The target was a bacterial SH3b domain-containing protein.

Target sequence: MPRAFRGAFLAALLTLTIATPVMATSGPGCLVVVNVASNDALNMRARPSANARIVDVLPPQTHGIIHLDGACQPAGAPWASRWCPVTHYNGDRTIKGWVKARFVRDSDCP

Starting minibinder: HLRALTEEEQRRIVEAIERGDAEAIKREADRALARLRSLRSTVPLSPRELQIAYNLWRLLAVIRANADDLSEEERAEGIRRIRDLTEAFERASQ

Computed backbone of the complex, before any changes:
């Protein structure tokens, strides 16, 4: 007569998982506009300067997708004083430019 | 049929851009931007109408901001875009 065995304990110990950490791909995400009044817009500029030509405008609720294209510059400056390279996707045109970092924060890309 | 800009508003901004009159561009763009803001707040627009009005508002805001420094090519492109977006809005409102 075969003896009754407890099979439950074997399954738990056999699943010593290969929990290799998945190396997250470090890359730029997306941004949302902050610190701008709802009836105003963030200027997007041709170069990382407040004196540079305005190439686009980004209203805080309807700006569409703002992709962060690289590090905000310069790296040694306080965050709020940096300029972030971005691509703006919304409808008709895709435009590249720069925005002041104090007016954006990180967000998931849709 | 609903229009994003009246025929008179459209003519004034297009003529100001065509002649490169920076002061007239600023004045007429400010009027057009105010109209688009009023339209958005007082008329229940469809999603397509909203998208087109947003793109027209965005175009006018950029033209306004650079009014002192528009090249002839930028002026011609701006006029073309204003006409195209205004026409698209009318089609969407039918």
């Amino acid at each position: 007569m075969p003896r009754a065995f407890r099979g439950a304990f074997l399954a738990a110990l056999l699943t010593l998982t290969i929990a290799t950490p998945v190396m997250a791909t470090s890359g730029p995400g997306c941004l949302v506009v902050v610190n701008v009044a709802s009836n105003d817009a963030l200027n997007m500029r041709a170069r990382p300067s407040a004196n540079a030509r305005i190439v686009d405008v980004l209203p805080p609720q309807t700006h569409g997708i703002i992709h962060l294209d690289g590090a905000c510059q310069p790296a040694g400056a306080p965050w709020a004083s940096r300029w972030c390279p971005v691509t703006h996707y919304n409808g008709d045109r895709t435009i590249k430019g720069w925005v002041k970092a104090r007016f954006v924060r990180d967000s998931d890309c849709p | 049929h609903l229009r994003a800009l009246t025929e008179e508003e459209q003519r004034r901004i297009v003529e100001a851009i065509e002649r490169g009159d920076a002061e007239a561009i600023k004045r007429e763009a400010d009027r057009a931007l105010a109209r688009l803001r009023s339209l958005r707040s007082t008329v229940p627009l469809s999603p397509r109408e909203l998208q087109i009005a947003y793109n027209l508002w965005r175009l006018l805001a950029v033209i306004r901001a650079n009014a002192d420094d528009l090249s002839e090519e930028e002026r011609a492109e701006g006029i073309r875009r204003i006409r195209d977006l205004t026409e698209a809005f009318e089609r969407a409102s039918q």

All structures and all shifts in binding described here were predicted by computation, and none was checked by experiment.

The first variant, Arg81Leu in the binder's helix 4, ranked lower than the starting design. Arg81 had formed a salt bridge with target Asp92 and rested against target Arg93, despite their like charges. The variant could not be placed reliably, but leucine cannot form that salt bridge, which may explain the decline. The starting sequence remained the working design.

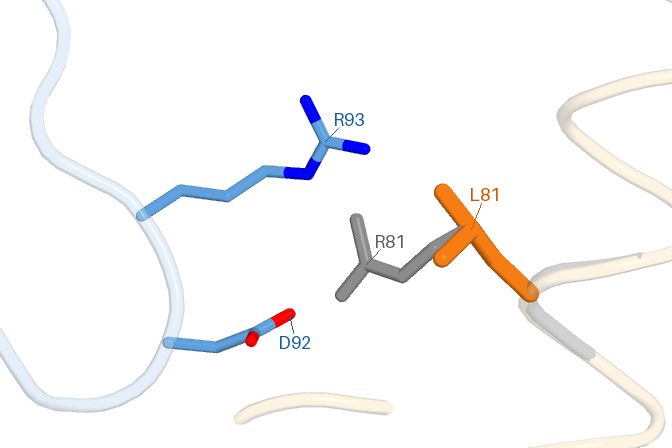
Arg81Leu laid onto the earlier design's pose, with the old side chain in gray, the new one in orange, and target Asp92 and Arg93 in blue. These views use one predicted model apiece and draw its polar contacts as dashes; the text follows the consensus of the predictions, so the two can differ.

Gln51Glu and Trp57Phe, both in helix 3, gave higher predicted affinity and entered the working design. Position 51 only grazed target Asn90 and Gly91, before and after. The smaller ring at 57 gave up target Ala41 but stayed against the hydrophobic target residues Val57 and Pro59, while binder Tyr54 and Arg58 gained hydrogen bonds to target His88. Phenylalanine may have let the helix settle better, though neither substitution was tested alone.

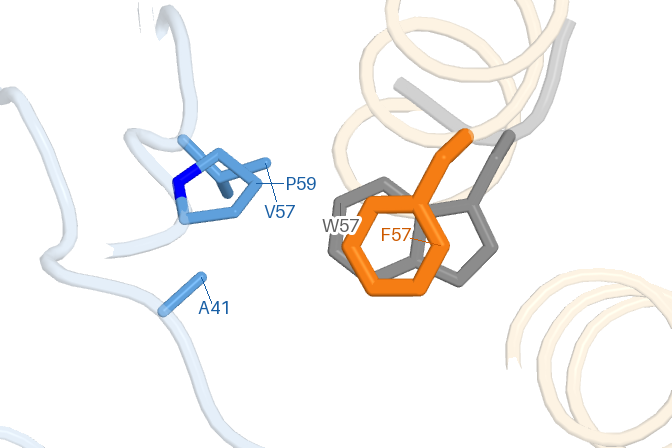
Trp57Phe with target Ala41, Val57 and Pro59.

Predicted affinity was lower with Arg58Ser, which was dropped. From helix 3, the arginine had made a salt bridge to target Asp56, lain against target Val57 and His88, and hydrogen-bonded to the latter. Serine offered only a hydrogen bond to Asp56, suggesting that reach and charge mattered here. Elsewhere, binder Val62 gained contact with target Val55, but binder Asn55 and Arg81 lost their interactions with target Asp92.

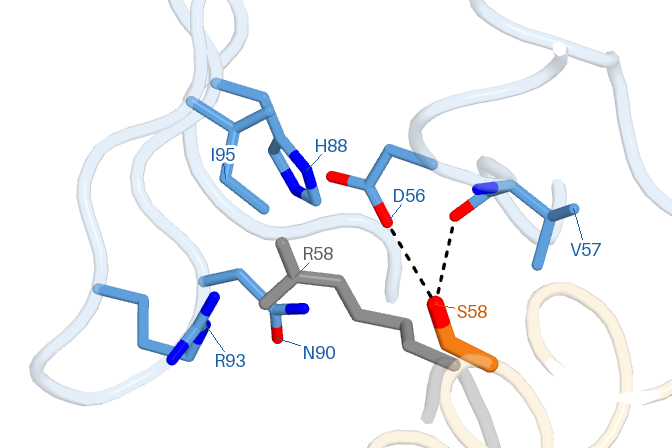
Arg58Ser among target residues including Asp56, Val57 and His88.

A variant combining Asp69Ser in a loop with Glu74Tyr in helix 4 ranked far lower than the working design. Both acidic residues had formed salt bridges with target Arg53, and their neutral replacements yielded no dependable model of the complex. Losing negative charge around that arginine was a likely cause, although each substitution's share was unknown.

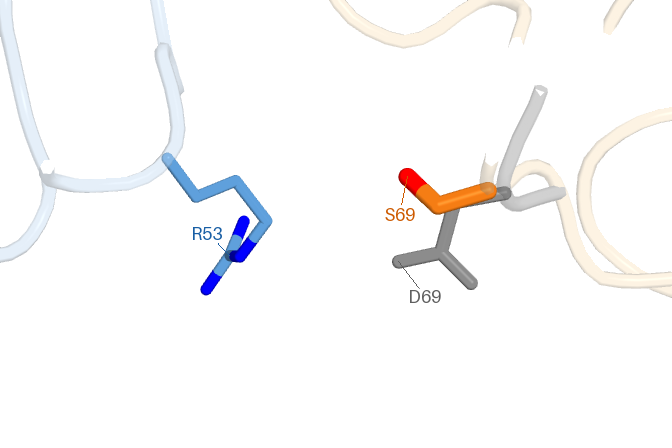
Asp69Ser beside target Arg53.

Glu74Arg on its own gave far lower predicted affinity and was set aside. It replaced a salt-bridge partner of target Arg53 with another positive charge. Repulsion was a plausible explanation, but the variant's position on the target was too uncertain to show it.

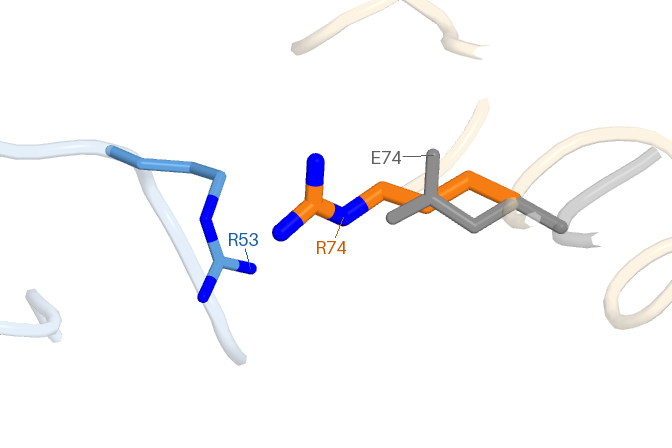
Glu74Arg beside target Arg53.

With Arg37Phe in helix 2, the binder ranked higher and became the working design. Arginine had hydrogen-bonded to the backbone of target Asn39, whereas phenylalanine lay against target Ser38 and Asn39. Even a polar loop offers surface for a flat ring to cover, and that contact was apparently worth more than the hydrogen bond.

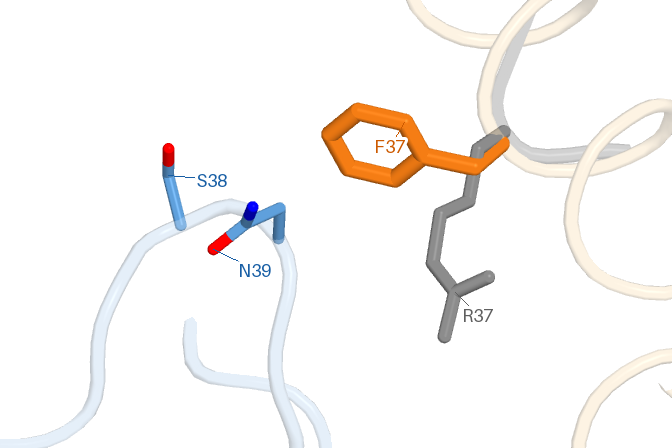
Arg37Phe with target Ser38 and Asn39.

Arg58His ranked far lower than the working design, and no trustworthy binding arrangement emerged. Histidine is shorter than arginine and mostly uncharged at neutral pH. Like serine, it probably could not pair with the charge of target Asp56 while also reaching target Val57 and His88. The contacts did not explain why it fared worse than serine had.

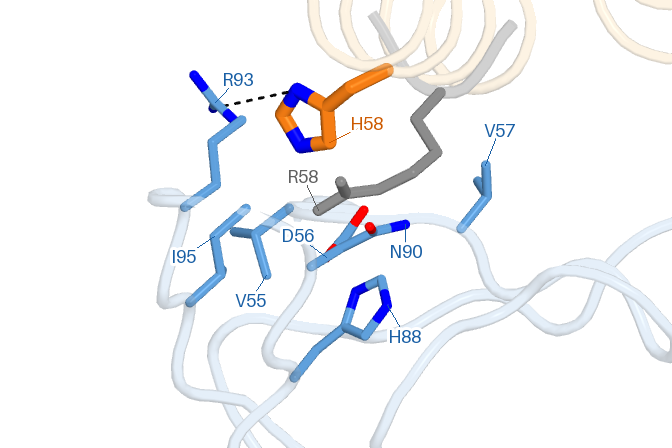
Arg58His among target residues including Asp56, Val57 and His88.

Phe37Thr together with the loop substitution Leu70Trp had far lower predicted affinity, so neither was kept. Threonine lost the ring's contact with target Ser38 and Asn39. Leu70 had only brushed target Arg53, and tryptophan found no lasting contact there. The result fitted a useful role for Phe37, but the bulky tryptophan could also have been responsible.

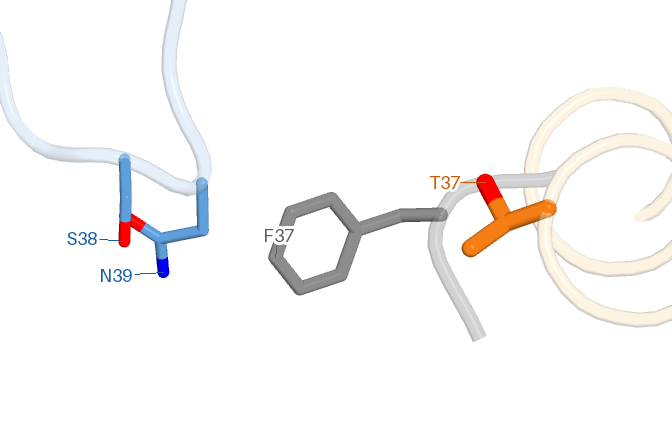
Phe37Thr with target Ser38 and Asn39.

The neighboring helix 3 substitutions Tyr54Leu and Asn55Tyr ranked far lower and were discarded. Tyr54 had nestled against target Pro59, Thr62 and Asn90 and hydrogen-bonded to target His88. Asn55 had hydrogen-bonded to target Asn90 and touched target Asp92. The new complex could not be modelled with confidence. Leucine lacks the ring and hydroxyl of tyrosine, and tyrosine is much larger than asparagine, so either change could have disturbed the fit.

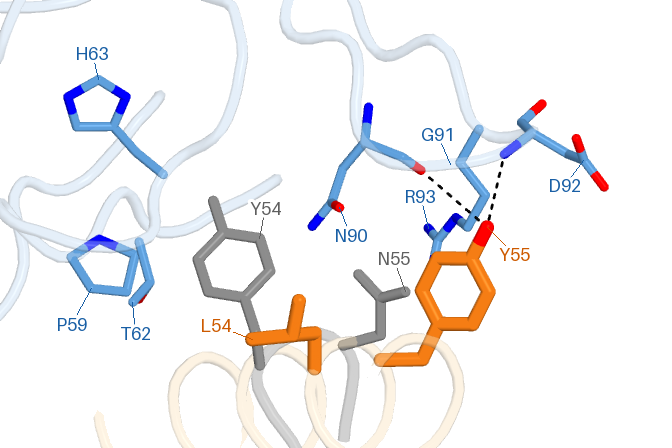
Tyr54Leu and Asn55Tyr near target residues including Pro59, Thr62, Asn90 and Asp92.

Leu85Tyr in helix 4 brought higher predicted affinity and was carried forward. Leucine had made no consistent contact with the target, while tyrosine reached target Asp92, resting against it and forming a hydrogen bond. The longer side chain with its polar tip seemed to extend the interface to suit this acidic loop residue.

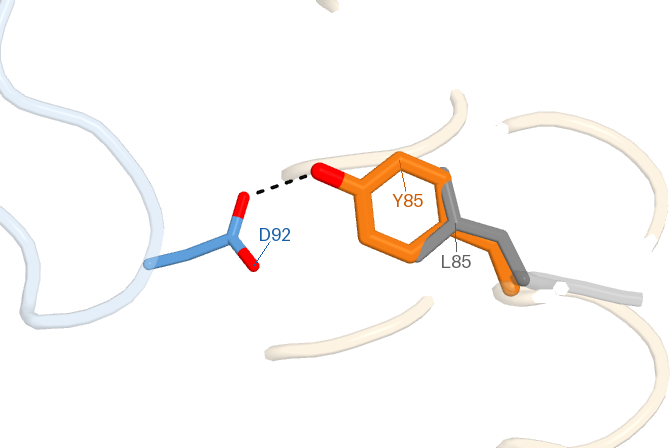
Leu85Tyr beside target Asp92.

Gln10Glu in helix 1 and Ala53Pro in helix 3 together ranked higher, and both joined the working design. Neither position engaged the target steadily before or after, so the contacts did not explain the gain. An indirect effect on overall charge or helix shape was possible.

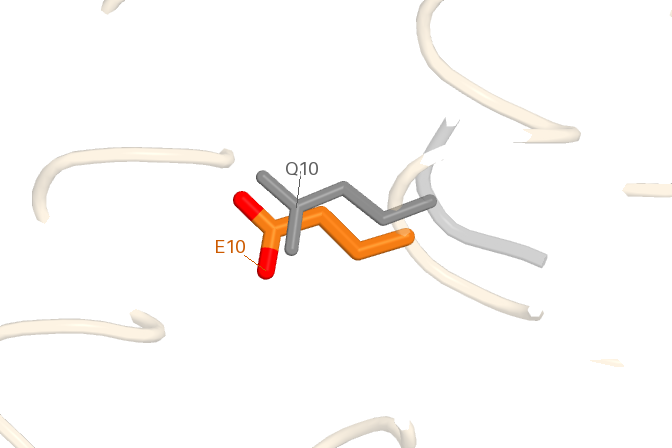
Gln10Glu, with no target residue close enough to be drawn.

The Arg40Thr variant ranked lower, and arginine stayed. From helix 2, Arg40 had leaned on target Gln61 and hydrogen-bonded to it. Threonine kept no regular contact with the target, presumably because it was too short to reach that loop.

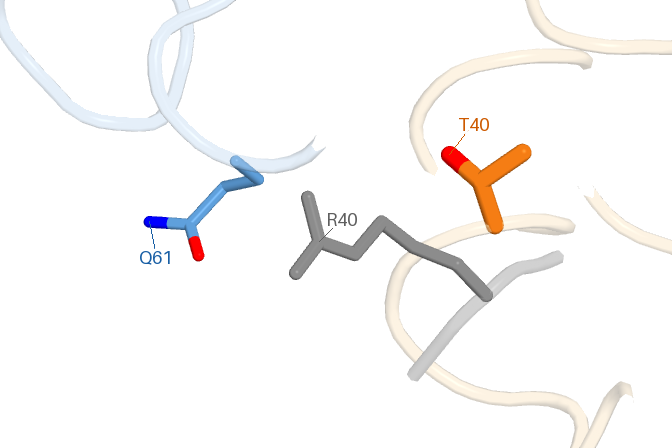
Arg40Thr with target Gln61.

For Val62Pro, predicted affinity was far lower than for the working design. Valine had sat against Val55 and Asp56 in a target strand, and the variant had no well-defined placement. Proline lacks a backbone amide hydrogen and may have distorted helix 3 where it met that strand, even though the helix had accepted proline at position 53, which had no steady role in the interface.

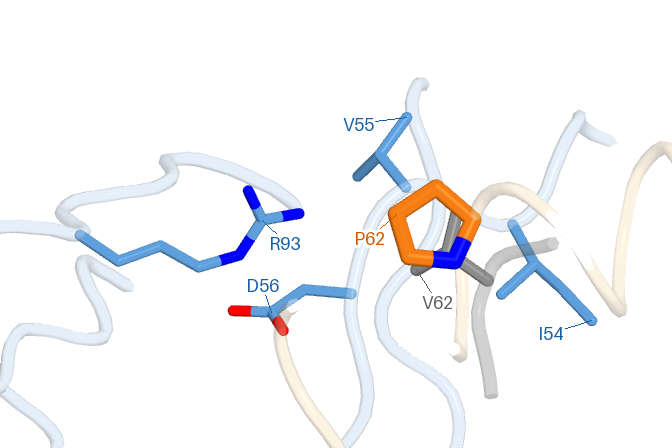
Val62Pro laid onto the earlier design's pose, with target Ile54, Val55, Asp56 and Arg93.

Pairing Arg58Asp with Val62Phe produced a variant that ranked far lower and was not adopted. In the working design, Arg58 held its salt bridge to target Asp56 and also hydrogen-bonded to the backbone of target His88 and Arg93. Aspartate would bring a like charge toward Asp56, and phenylalanine might crowd the strand where binder Val62 had fitted. With no reliable model of the complex, both explanations remained conjecture.

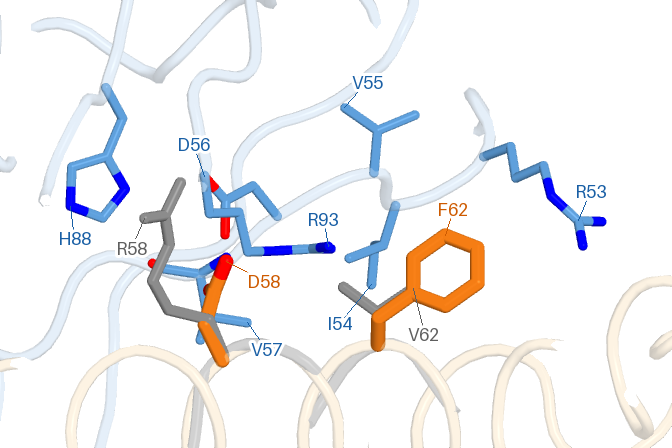
Arg58Asp and Val62Phe laid onto the earlier design's pose, near target residues including Val55, Asp56, His88 and Arg93.

Phe57Tyr with Val62Phe gave far lower predicted affinity, leaving the working design unchanged. Tyr57 kept contact with target Pro59 but lost target Val57, and Phe62 kept target Val55 but lost target Asp56. The hydrogen bonds from binder Tyr54 and Arg58 to target His88 also disappeared. Extra bulk at either position may have shifted helix 3 out of its close fit.

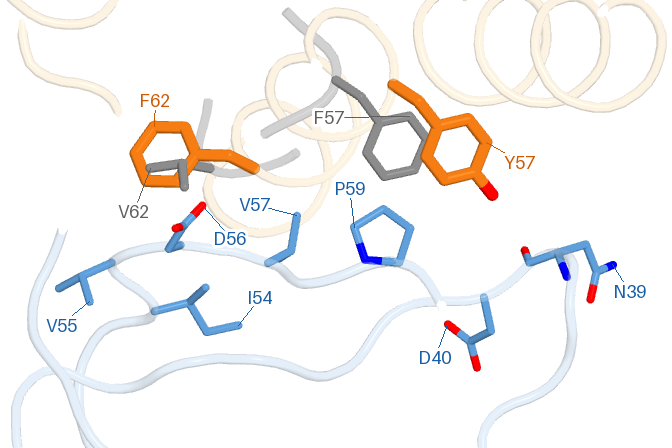
Val62Phe and Phe57Tyr near target residues including Val55, Asp56, Val57 and Pro59.

Ala22Pro in helix 2, combined with Asn55Ala, ranked far lower and was not retained. Position 22 had no stable target contact in either form. Asn55 had hydrogen-bonded to target Asn90, including its backbone, and to target Asp92, whereas alanine merely skimmed Asp92. Losing those bonds was a plausible cause, but proline could also have disturbed the binder's fold.

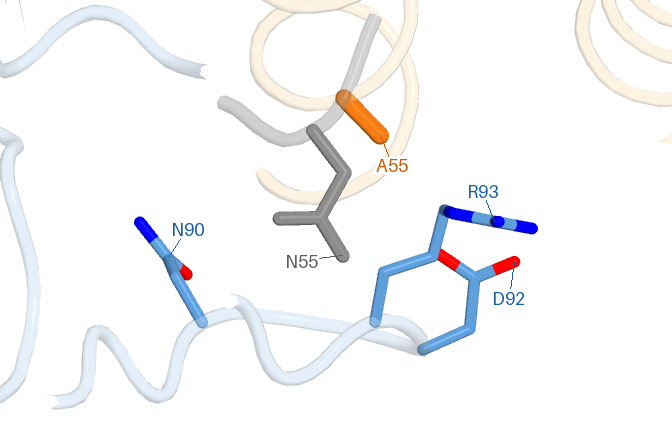
Asn55Ala with target Asn90, Asp92 and Arg93.

The best design overall carried Gln10Glu, Arg37Phe, Gln51Glu, Ala53Pro, Trp57Phe and Leu85Tyr. It ranked far higher than the start, and its interface was predicted with confidence.

Final sequence: HLRALTEEEERRIVEAIERGDAEAIKREADRALARLFSLRSTVPLSPRELEIPYNLFRLLAVIRANADDLSEEERAEGIRRIRDYTEAFERASQ

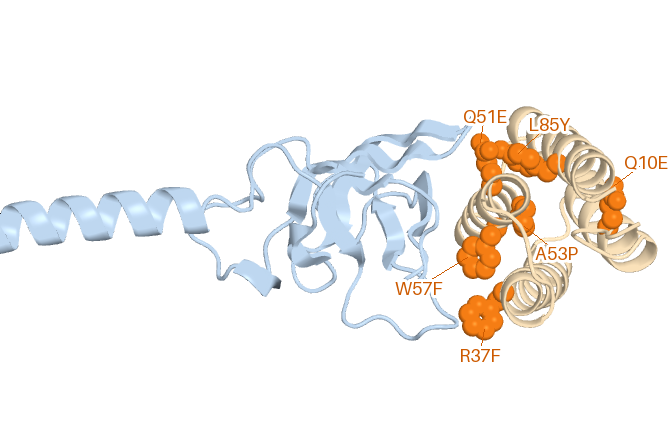
The whole final complex, with the target in pale blue, the binder in pale orange, and side chains that differ from the start as orange spheres.

Against this target, the predictions favored an interface built around binder helix 3. Position 58 called for arginine, long and positive, to engage target Asp56 and His88. Around it, the preferred binder residues were phenylalanine at 57 against target Val57 and Pro59, a compact valine at 62 against target Val55 and Asp56, and tyrosine at 54 and asparagine at 55 for hydrogen bonds with target His88, Asn90 and Asp92. Much of the evidence for these neighbors came from paired substitutions.

Beyond that helix, the predictions favored acidic side chains at 74 and probably 69 facing target Arg53, and arginine at 81 and tyrosine at 85 near target Asp92. They also favored an aromatic ring at 37 over target Ser38 and Asn39, and a long hydrogen-bonding side chain at 40 for target Gln61. The changes to avoid were removing or reversing the charges facing target Arg53 and Asp56, shortening side chains that reached the target's loops, placing proline at 62, and probably adding bulk at 57 or 62.